# Designing a minibinder for a Clp R domain-containing protein

The target is a Clp R domain-containing protein from unclassified Bacteroidales.

Target sequence: MEIKFSQELLTILCYAREEAMRTGHYGIGADHLMLGLLRHRDNDACRALDAFGIDMDALKEAIDGRVFSDRSVPWHDQARVRPTHGAAALLSAAAYEALKHGQTRILPSHFLLALVRADRPAAAEMLRAQGIDYDRLYTLMREHHFVLPRQEQEAKLPRVEDLLGPLGEQLTHLYGDAQAPTQFYS

Starting binder sequence: METEEELIKEFKKAYKKFNKRFDEYQKDPPDDDDGEDNPYGWWIDILDDQQPLFKIQYKLIKLKKDKDDD

The two are predicted to dock like this:
Amino acid sequence: MEIKFSQELLTILCYAREEAMRTGHYGIGADHLMLGLLRHRDNDACRALDAFGIDMDALKEAIDGRVFSDRSVPWHDQARVRPTHGAAALLSAAAYEALKHGQTRILPSHFLLALVRADRPAAAEMLRAQGIDYDRLYTLMREHHFVLPRQEQEAKLPRVEDLLGPLGEQLTHLYGDAQAPTQFYS
Amino acid sequence: METEEELIKEFKKAYKKFNKRFDEYQKDPPDDDDGEDNPYGWWIDILDDQQPLFKIQYKLIKLKKDKDDD
Repeated sequence: MEIKFSQELLTILCYAREEAMRTGHYGIGADHLMLGLLRHRDNDACRALDAFGIDMDALKEAIDGRVFSDRSVPWHDQARVRPTHGAAALLSAAAYEALKHGQTRILPSHFLLALVRADRPAAAEMLRAQGIDYDRLYTLMREHHFVLPRQEQEAKLPRVEDLLGPLGEQLTHLYGDAQAPTQFYS
Repeated sequence: METEEELIKEFKKAYKKFNKRFDEYQKDPPDDDDGEDNPYGWWIDILDDQQPLFKIQYKLIKLKKDKDDD
């Protein structure tokens, strides 16, 4: 079995290099990875943050203020910009999150789950200060199936017609009833 | 059959080996492929060097699942 990055996460990793350069760092750290995630925006990790009511623009500005230095890394030096030990450790933790959910491709959701457990990143501190810890994030992501690839998510969600049913136009089926088969994921 | 304690010990040993290789890579990075900047190459190289860790992590997950099924 071989673990690989999802295409979305690969794009985020490339953005992280640019965020490190923009903020004046030759080391790509966990906070630059989070800036890359926020820049990409169209991913399930950011959808989870939105569901918690996180102001992602404010979060981006706060992280940026913690990592910014006076001078950016010039473009001719971009080959010298490399991942830190912290970033590598975070990727290993994200792979573990993917494996917990039976996935061999690391999704942005798996990365965010790993991030909120990390001690040192400013982004992790800020999310926890807003009440987002691993258990809450894990619960929300499983409810929305954000830990699965998009096509698998669509197969898990009940259709609107299934929820409303011809007999029960007045019946409101809670999403939880349709979730009973999904309780065996993990 | 490996126990959880044996797998954790194995993981710590493998992680030290990964860190040593990561430090060597930072001091003497490989030559550019074709002479082009490859922004994905560094991340893929790191993930490839971490694959032994993932194999141990997978065994730990399976061991926990087998326990929970009892």

All structures and binding outcomes here are computed predictions, not measurements.

## The binder's first helix and the target's T84–A89 stretch

What does Y15K, in the binder's first helix, do to the starting design? Predicted binding is essentially unchanged, and the edit is dropped. Tyrosine only grazes target A89, as does lysine, so there seems to be little interaction to lose.

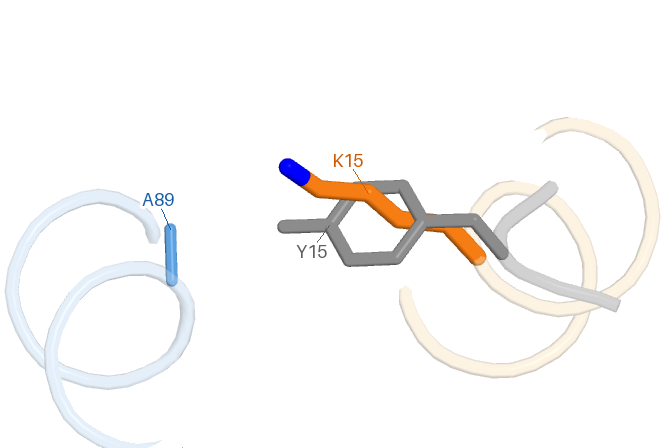
Y15K near target A89, with the old side chain gray, the new one orange and target residues blue. In every panel, a dashed line is a polar contact in that particular model; the discussion ignores those that don't recur across predictions.

How about F22H in that helix, with D37Q in the loop after it? The modelled interface deteriorates sharply. Binder F22 rests against target T84, H85 and A88, which the smaller, more polar histidine merely brushes. The neutral glutamine at 37 gives up a salt bridge to target R17. Either loss could explain the drop.

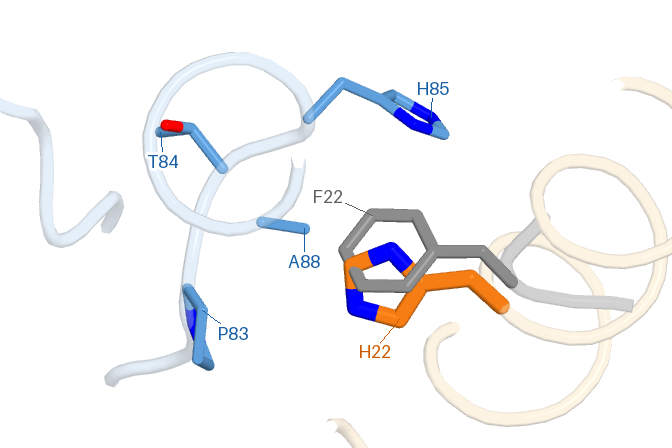
F22H with target P83, T84, H85 and A88.

Does F22L fare differently, paired with Q50I in the second helix? Computed binding again goes far down. Leucine keeps target H85 and A88 but loses T84. Isoleucine still touches target S92, but it cannot make the glutamine's hydrogen bond to the backbone of target A88. The binder also shifts position, and the two edits' effects cannot be separated.

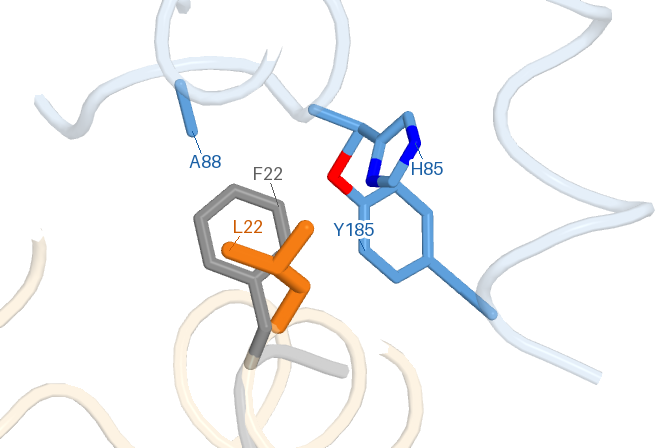
F22L with target H85, A88 and Y185.

## The second helix and the target's R82 loop

What happens with Q50N alone? It is computed to be strongly unfavorable. Asparagine carries the same amide on a side chain one carbon shorter, and it bonds to target S92 instead of the A88 backbone. Binder W43 also loses its hydrogen bond to the backbone of target L13. Together with the isoleucine variant, this suggests that position 50 needs both an amide and the reach to place it.

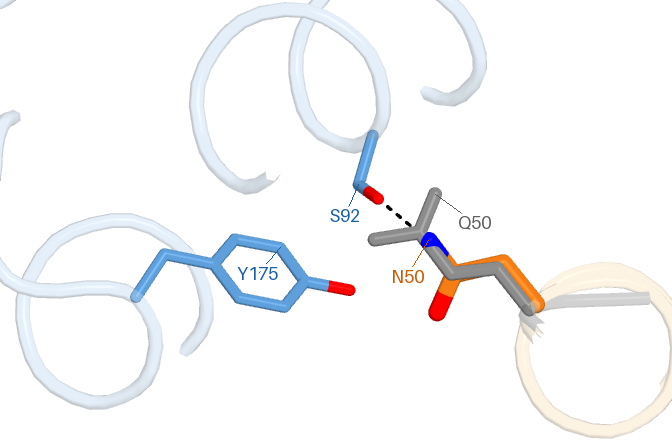
Q50N with target S92 and Y175.

What of D23H in the first helix and W42D in the second? Predicted binding is reduced. The new aspartate forms a salt bridge with target R82, where tryptophan lay against it, but the histidine loses D23's hydrogen bond to target H85. Binder W43 and Q50 also lose their bonds to the target backbone. These losses appear to outweigh the new charge pair.

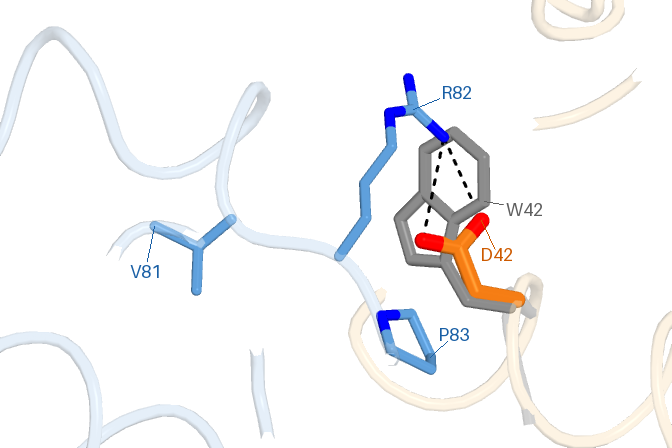
W42D with target V81, R82 and P83.

How does the design respond to Y25W in the first helix and I61V late in the second? The modelled interface improves, and this becomes the best design so far, with both edits carried forward. Tyrosine hardly reaches target R82, whereas tryptophan's larger ring lies against both R82 and P83. Valine keeps isoleucine's contacts with target Y96, L99 and K100. The added ring surface is a plausible cause, though neither edit is tested alone.

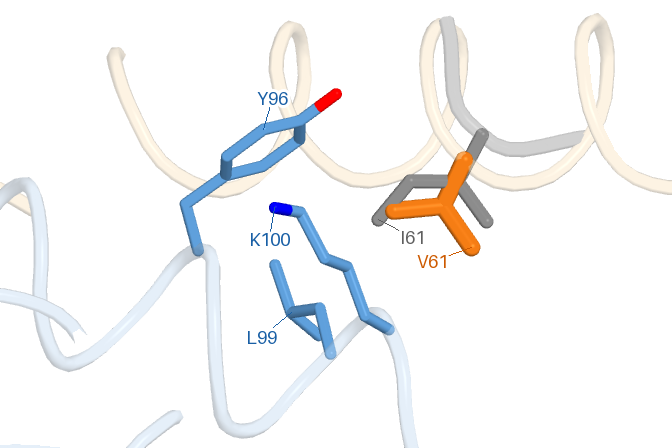
I61V with target Y96, L99 and K100.

Starting from that design, what do W42M and F54L do in the second helix? Computed binding holds about level, so neither is kept. Methionine retains target R17 and R82, trading A79 and V81 for P83. Leucine retains target I3 and A95 and adds S92. Nonpolar side chains without rings seem able to cover these patches, at least as a pair.

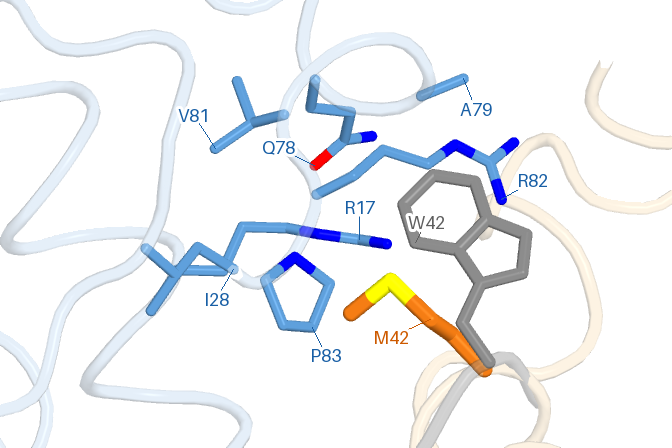
W42M with target R17, I28, Q78, A79, V81, R82 and P83.

## The far end of the second helix

What is the effect of V61R? It is expected to hurt a great deal. Valine nestles among target Y96, L99 and K100, while arginine only skims L99. The binder moves, and its Q57 loses its hydrogen bonds to target S92. A long, positive side chain probably suits neither this largely nonpolar patch nor the neighboring lysine.

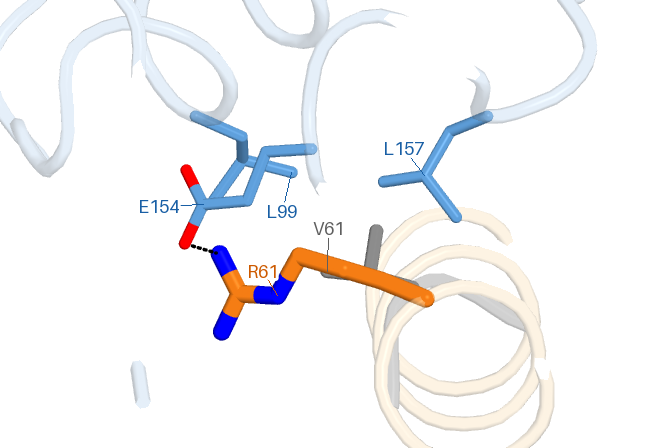
V61R with target L99, E154 and L157.

And K55I with Q57M, a little earlier in the helix? Predicted binding hardly moves, and the best design so far stands. Binder position 55 scarcely meets target M1 either way. Methionine gives up glutamine's hydrogen bonds to target S92 but sits against S92 and Y96, while binder Q50 gains a bond to S92. These exchanges may roughly cancel.

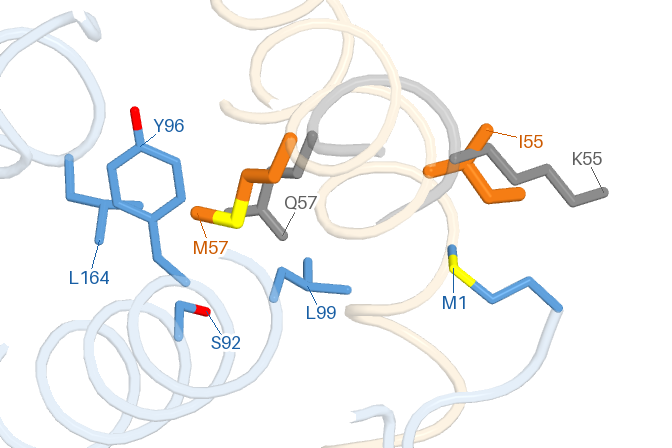
Q57M and K55I with target M1, S92, Y96, L99 and L164.

## The near end of the second helix

Early in the same helix, how do Y40F and L47V fare? The pair is computed to be highly unfavorable. Phenylalanine keeps tyrosine's contacts with target L10 and C14. Valine, shorter than leucine, stays on target F5 but no longer reaches K4. It also branches next to the backbone, which suits a helix less well. That may contribute, but the modest contact changes do not explain so large a fall.

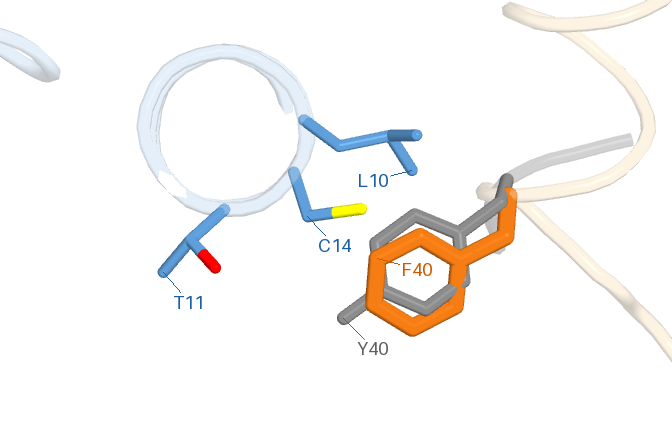
Y40F with target L10, T11 and C14.

What follows from W43L and L60W? Computed binding goes down steeply, and no reliable bound arrangement emerges. Binder W43 fills a pocket of target F5, L13, I28, L33, P83 and L91 and hydrogen-bonds to the L13 backbone. Leucine has neither that bulk nor a ring NH to donate. Binder L60 only grazes target Y96, so losing W43 is the likelier cause, though the new contacts are unknown and L60W cannot be ruled out.

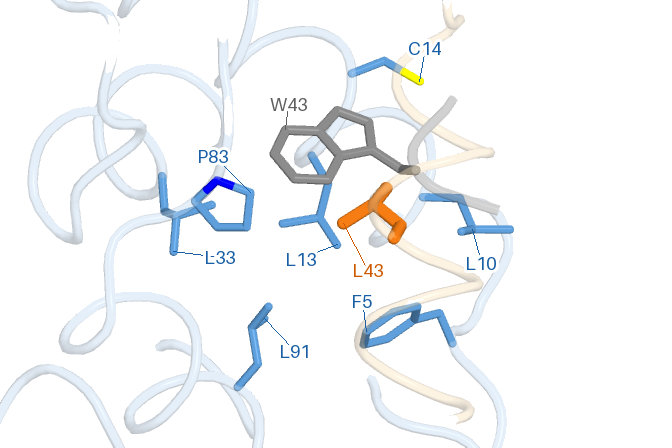
W43L with target F5, L10, L13, C14, L33, P83 and L91.

What about N38Q in the loop, with I46W in the second helix? The modelled interface deteriorates badly. Glutamine adds just a faint touch on target R17. Isoleucine rests on target P83, whereas tryptophan meets F5, A88 and L91 instead. The binder shifts, separating its F18 from target A88 and its W42 from target R17. The large ring may be prying the partners out of register.

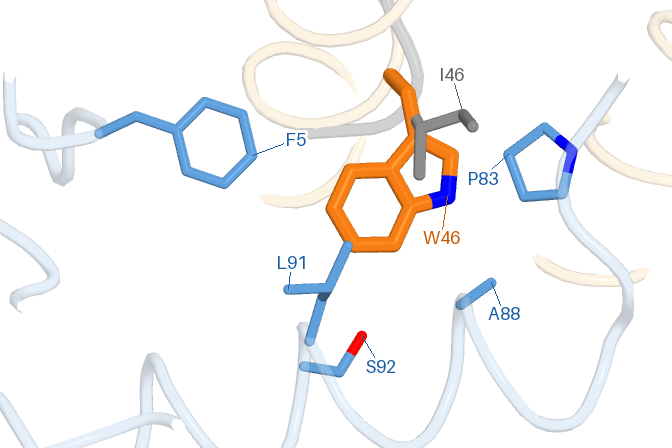
I46W with target F5, P83, A88, L91 and S92.

## The first helix and the target's N-terminal residues

How do N19S in the first helix and F54I in the second turn out? They are expected to hurt. Serine, like asparagine, only brushes target H85, and isoleucine keeps target I3 and A95. The binder does shift, and its W43 loses target F5. Since leucine at 54 was tolerated in another pair, side-chain shape may matter, but the contacts give no clear answer.

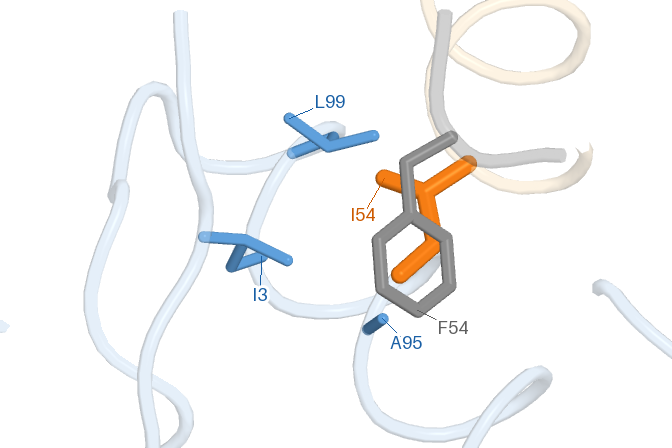
F54I with target I3, A95 and L99.

What does Q26L do, late in the first helix? Computed binding goes up, and the edit joins Y25W and I61V in the best design so far. Glutamine's hydrogen bond to the backbone of target P83 gives way to leucine lying against target R82, whose long carbon stem offers nonpolar surface. Binder D37 regains its salt bridge to target R17, and binder P39 settles against R17 too. These gains apparently outweigh the lost bond and a few lost contacts elsewhere.

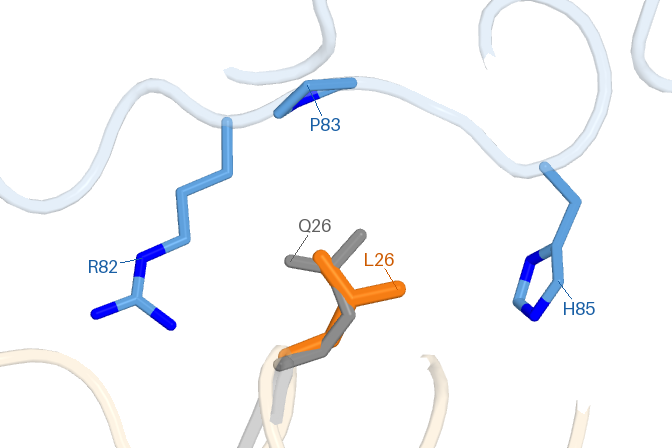
Q26L with target R82, P83 and H85.

On this new background, what comes of N19Q and of K64E in the binder's tail? Predicted binding is reduced. Position 19 still only skims target H85, and position 64 has no lasting contact with either charge. Binder P39 loses target R17, but the edited residues' own contacts do not account for the result.

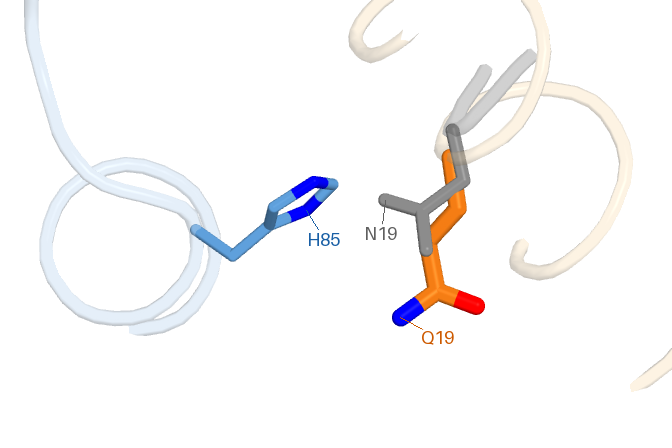
N19Q with target H85.

How does Q51N fare in the middle of the second helix? The modelled interface deteriorates severely, leaving no dependable placement of the binder. Binder Q51 hydrogen-bonds to the backbone of target I3. As at position 50, asparagine is probably too short to reach, although no trustworthy structure confirms this.

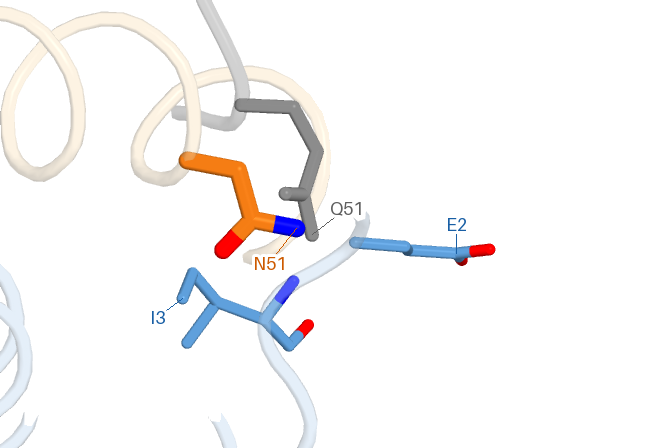
Q51N with target E2 and I3.

What do L47I and V61I do in that helix? Computed binding drops a long way. Isoleucine at 47 keeps target F5 but exchanges K4 for I106, and at 61 it exchanges target K100 for L163 as the binder shifts. The starting design accommodates I61, while both replacements of L47 branch next to the backbone and lose target K4. That points toward position 47, without isolating it.

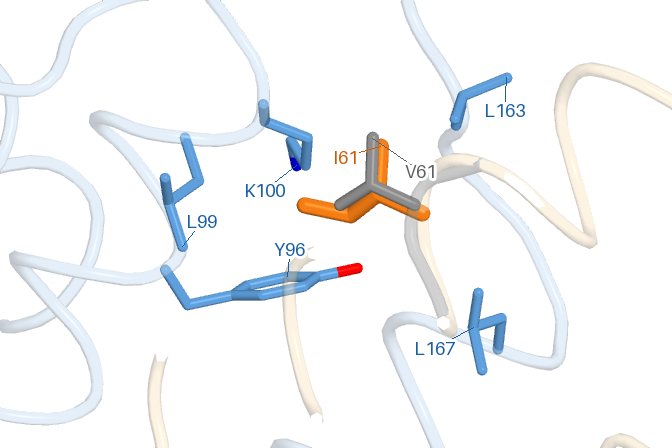
V61I with target Y96, L99, K100, L163 and L167.

## What this target wants from a binder

The best design overall carries Y25W, Q26L and I61V. Its predicted binding is improved over the start, and its interface is modelled with confidence.

Final binder sequence: METEEELIKEFKKAYKKFNKRFDEWLKDPPDDDDGEDNPYGWWIDILDDQQPLFKIQYKLVKLKKDKDDD

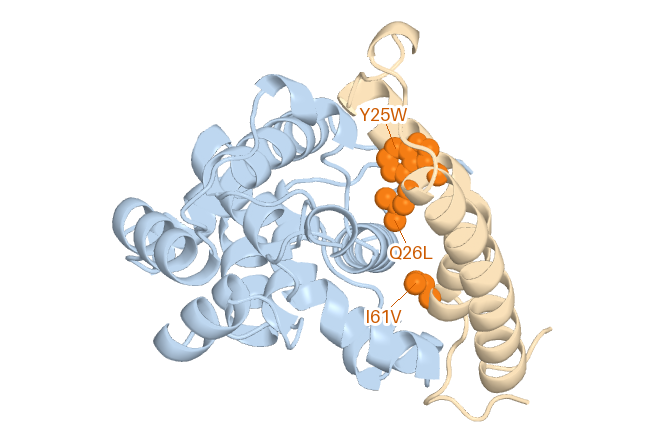
The final complex, with the target pale blue, the binder pale orange and the side chains that differ from the start as orange spheres.

The predictions favor a binder anchored by tryptophan at 43, filling the target's pocket around L13, I28, L33 and L91. They favor glutamines at binder positions 50 and 51, long enough to bond to the backbone of target A88 and I3. Shortening either one alone brings a large predicted loss.

Along the target's R82–A88 stretch, the preference is for nonpolar surface: leucine at binder position 26 and, on evidence from paired edits, tryptophan at 25 and phenylalanine at 22. Binder D23 and D37 supply polar partners for target H85 and R17 and look worth keeping. Leucine appears best among the residues tried at 47, and compact valine suits position 61 against target Y96, L99 and K100.

There seems to be some freedom at binder positions 15, 55 and 57, and for methionine at 42 with leucine at 54. The predictions argue against arginine at 61 and, less directly, against a bulky ring at 46, valine or isoleucine at 47, and a new salt bridge that comes at the cost of the hydrogen bonds to the target's backbone.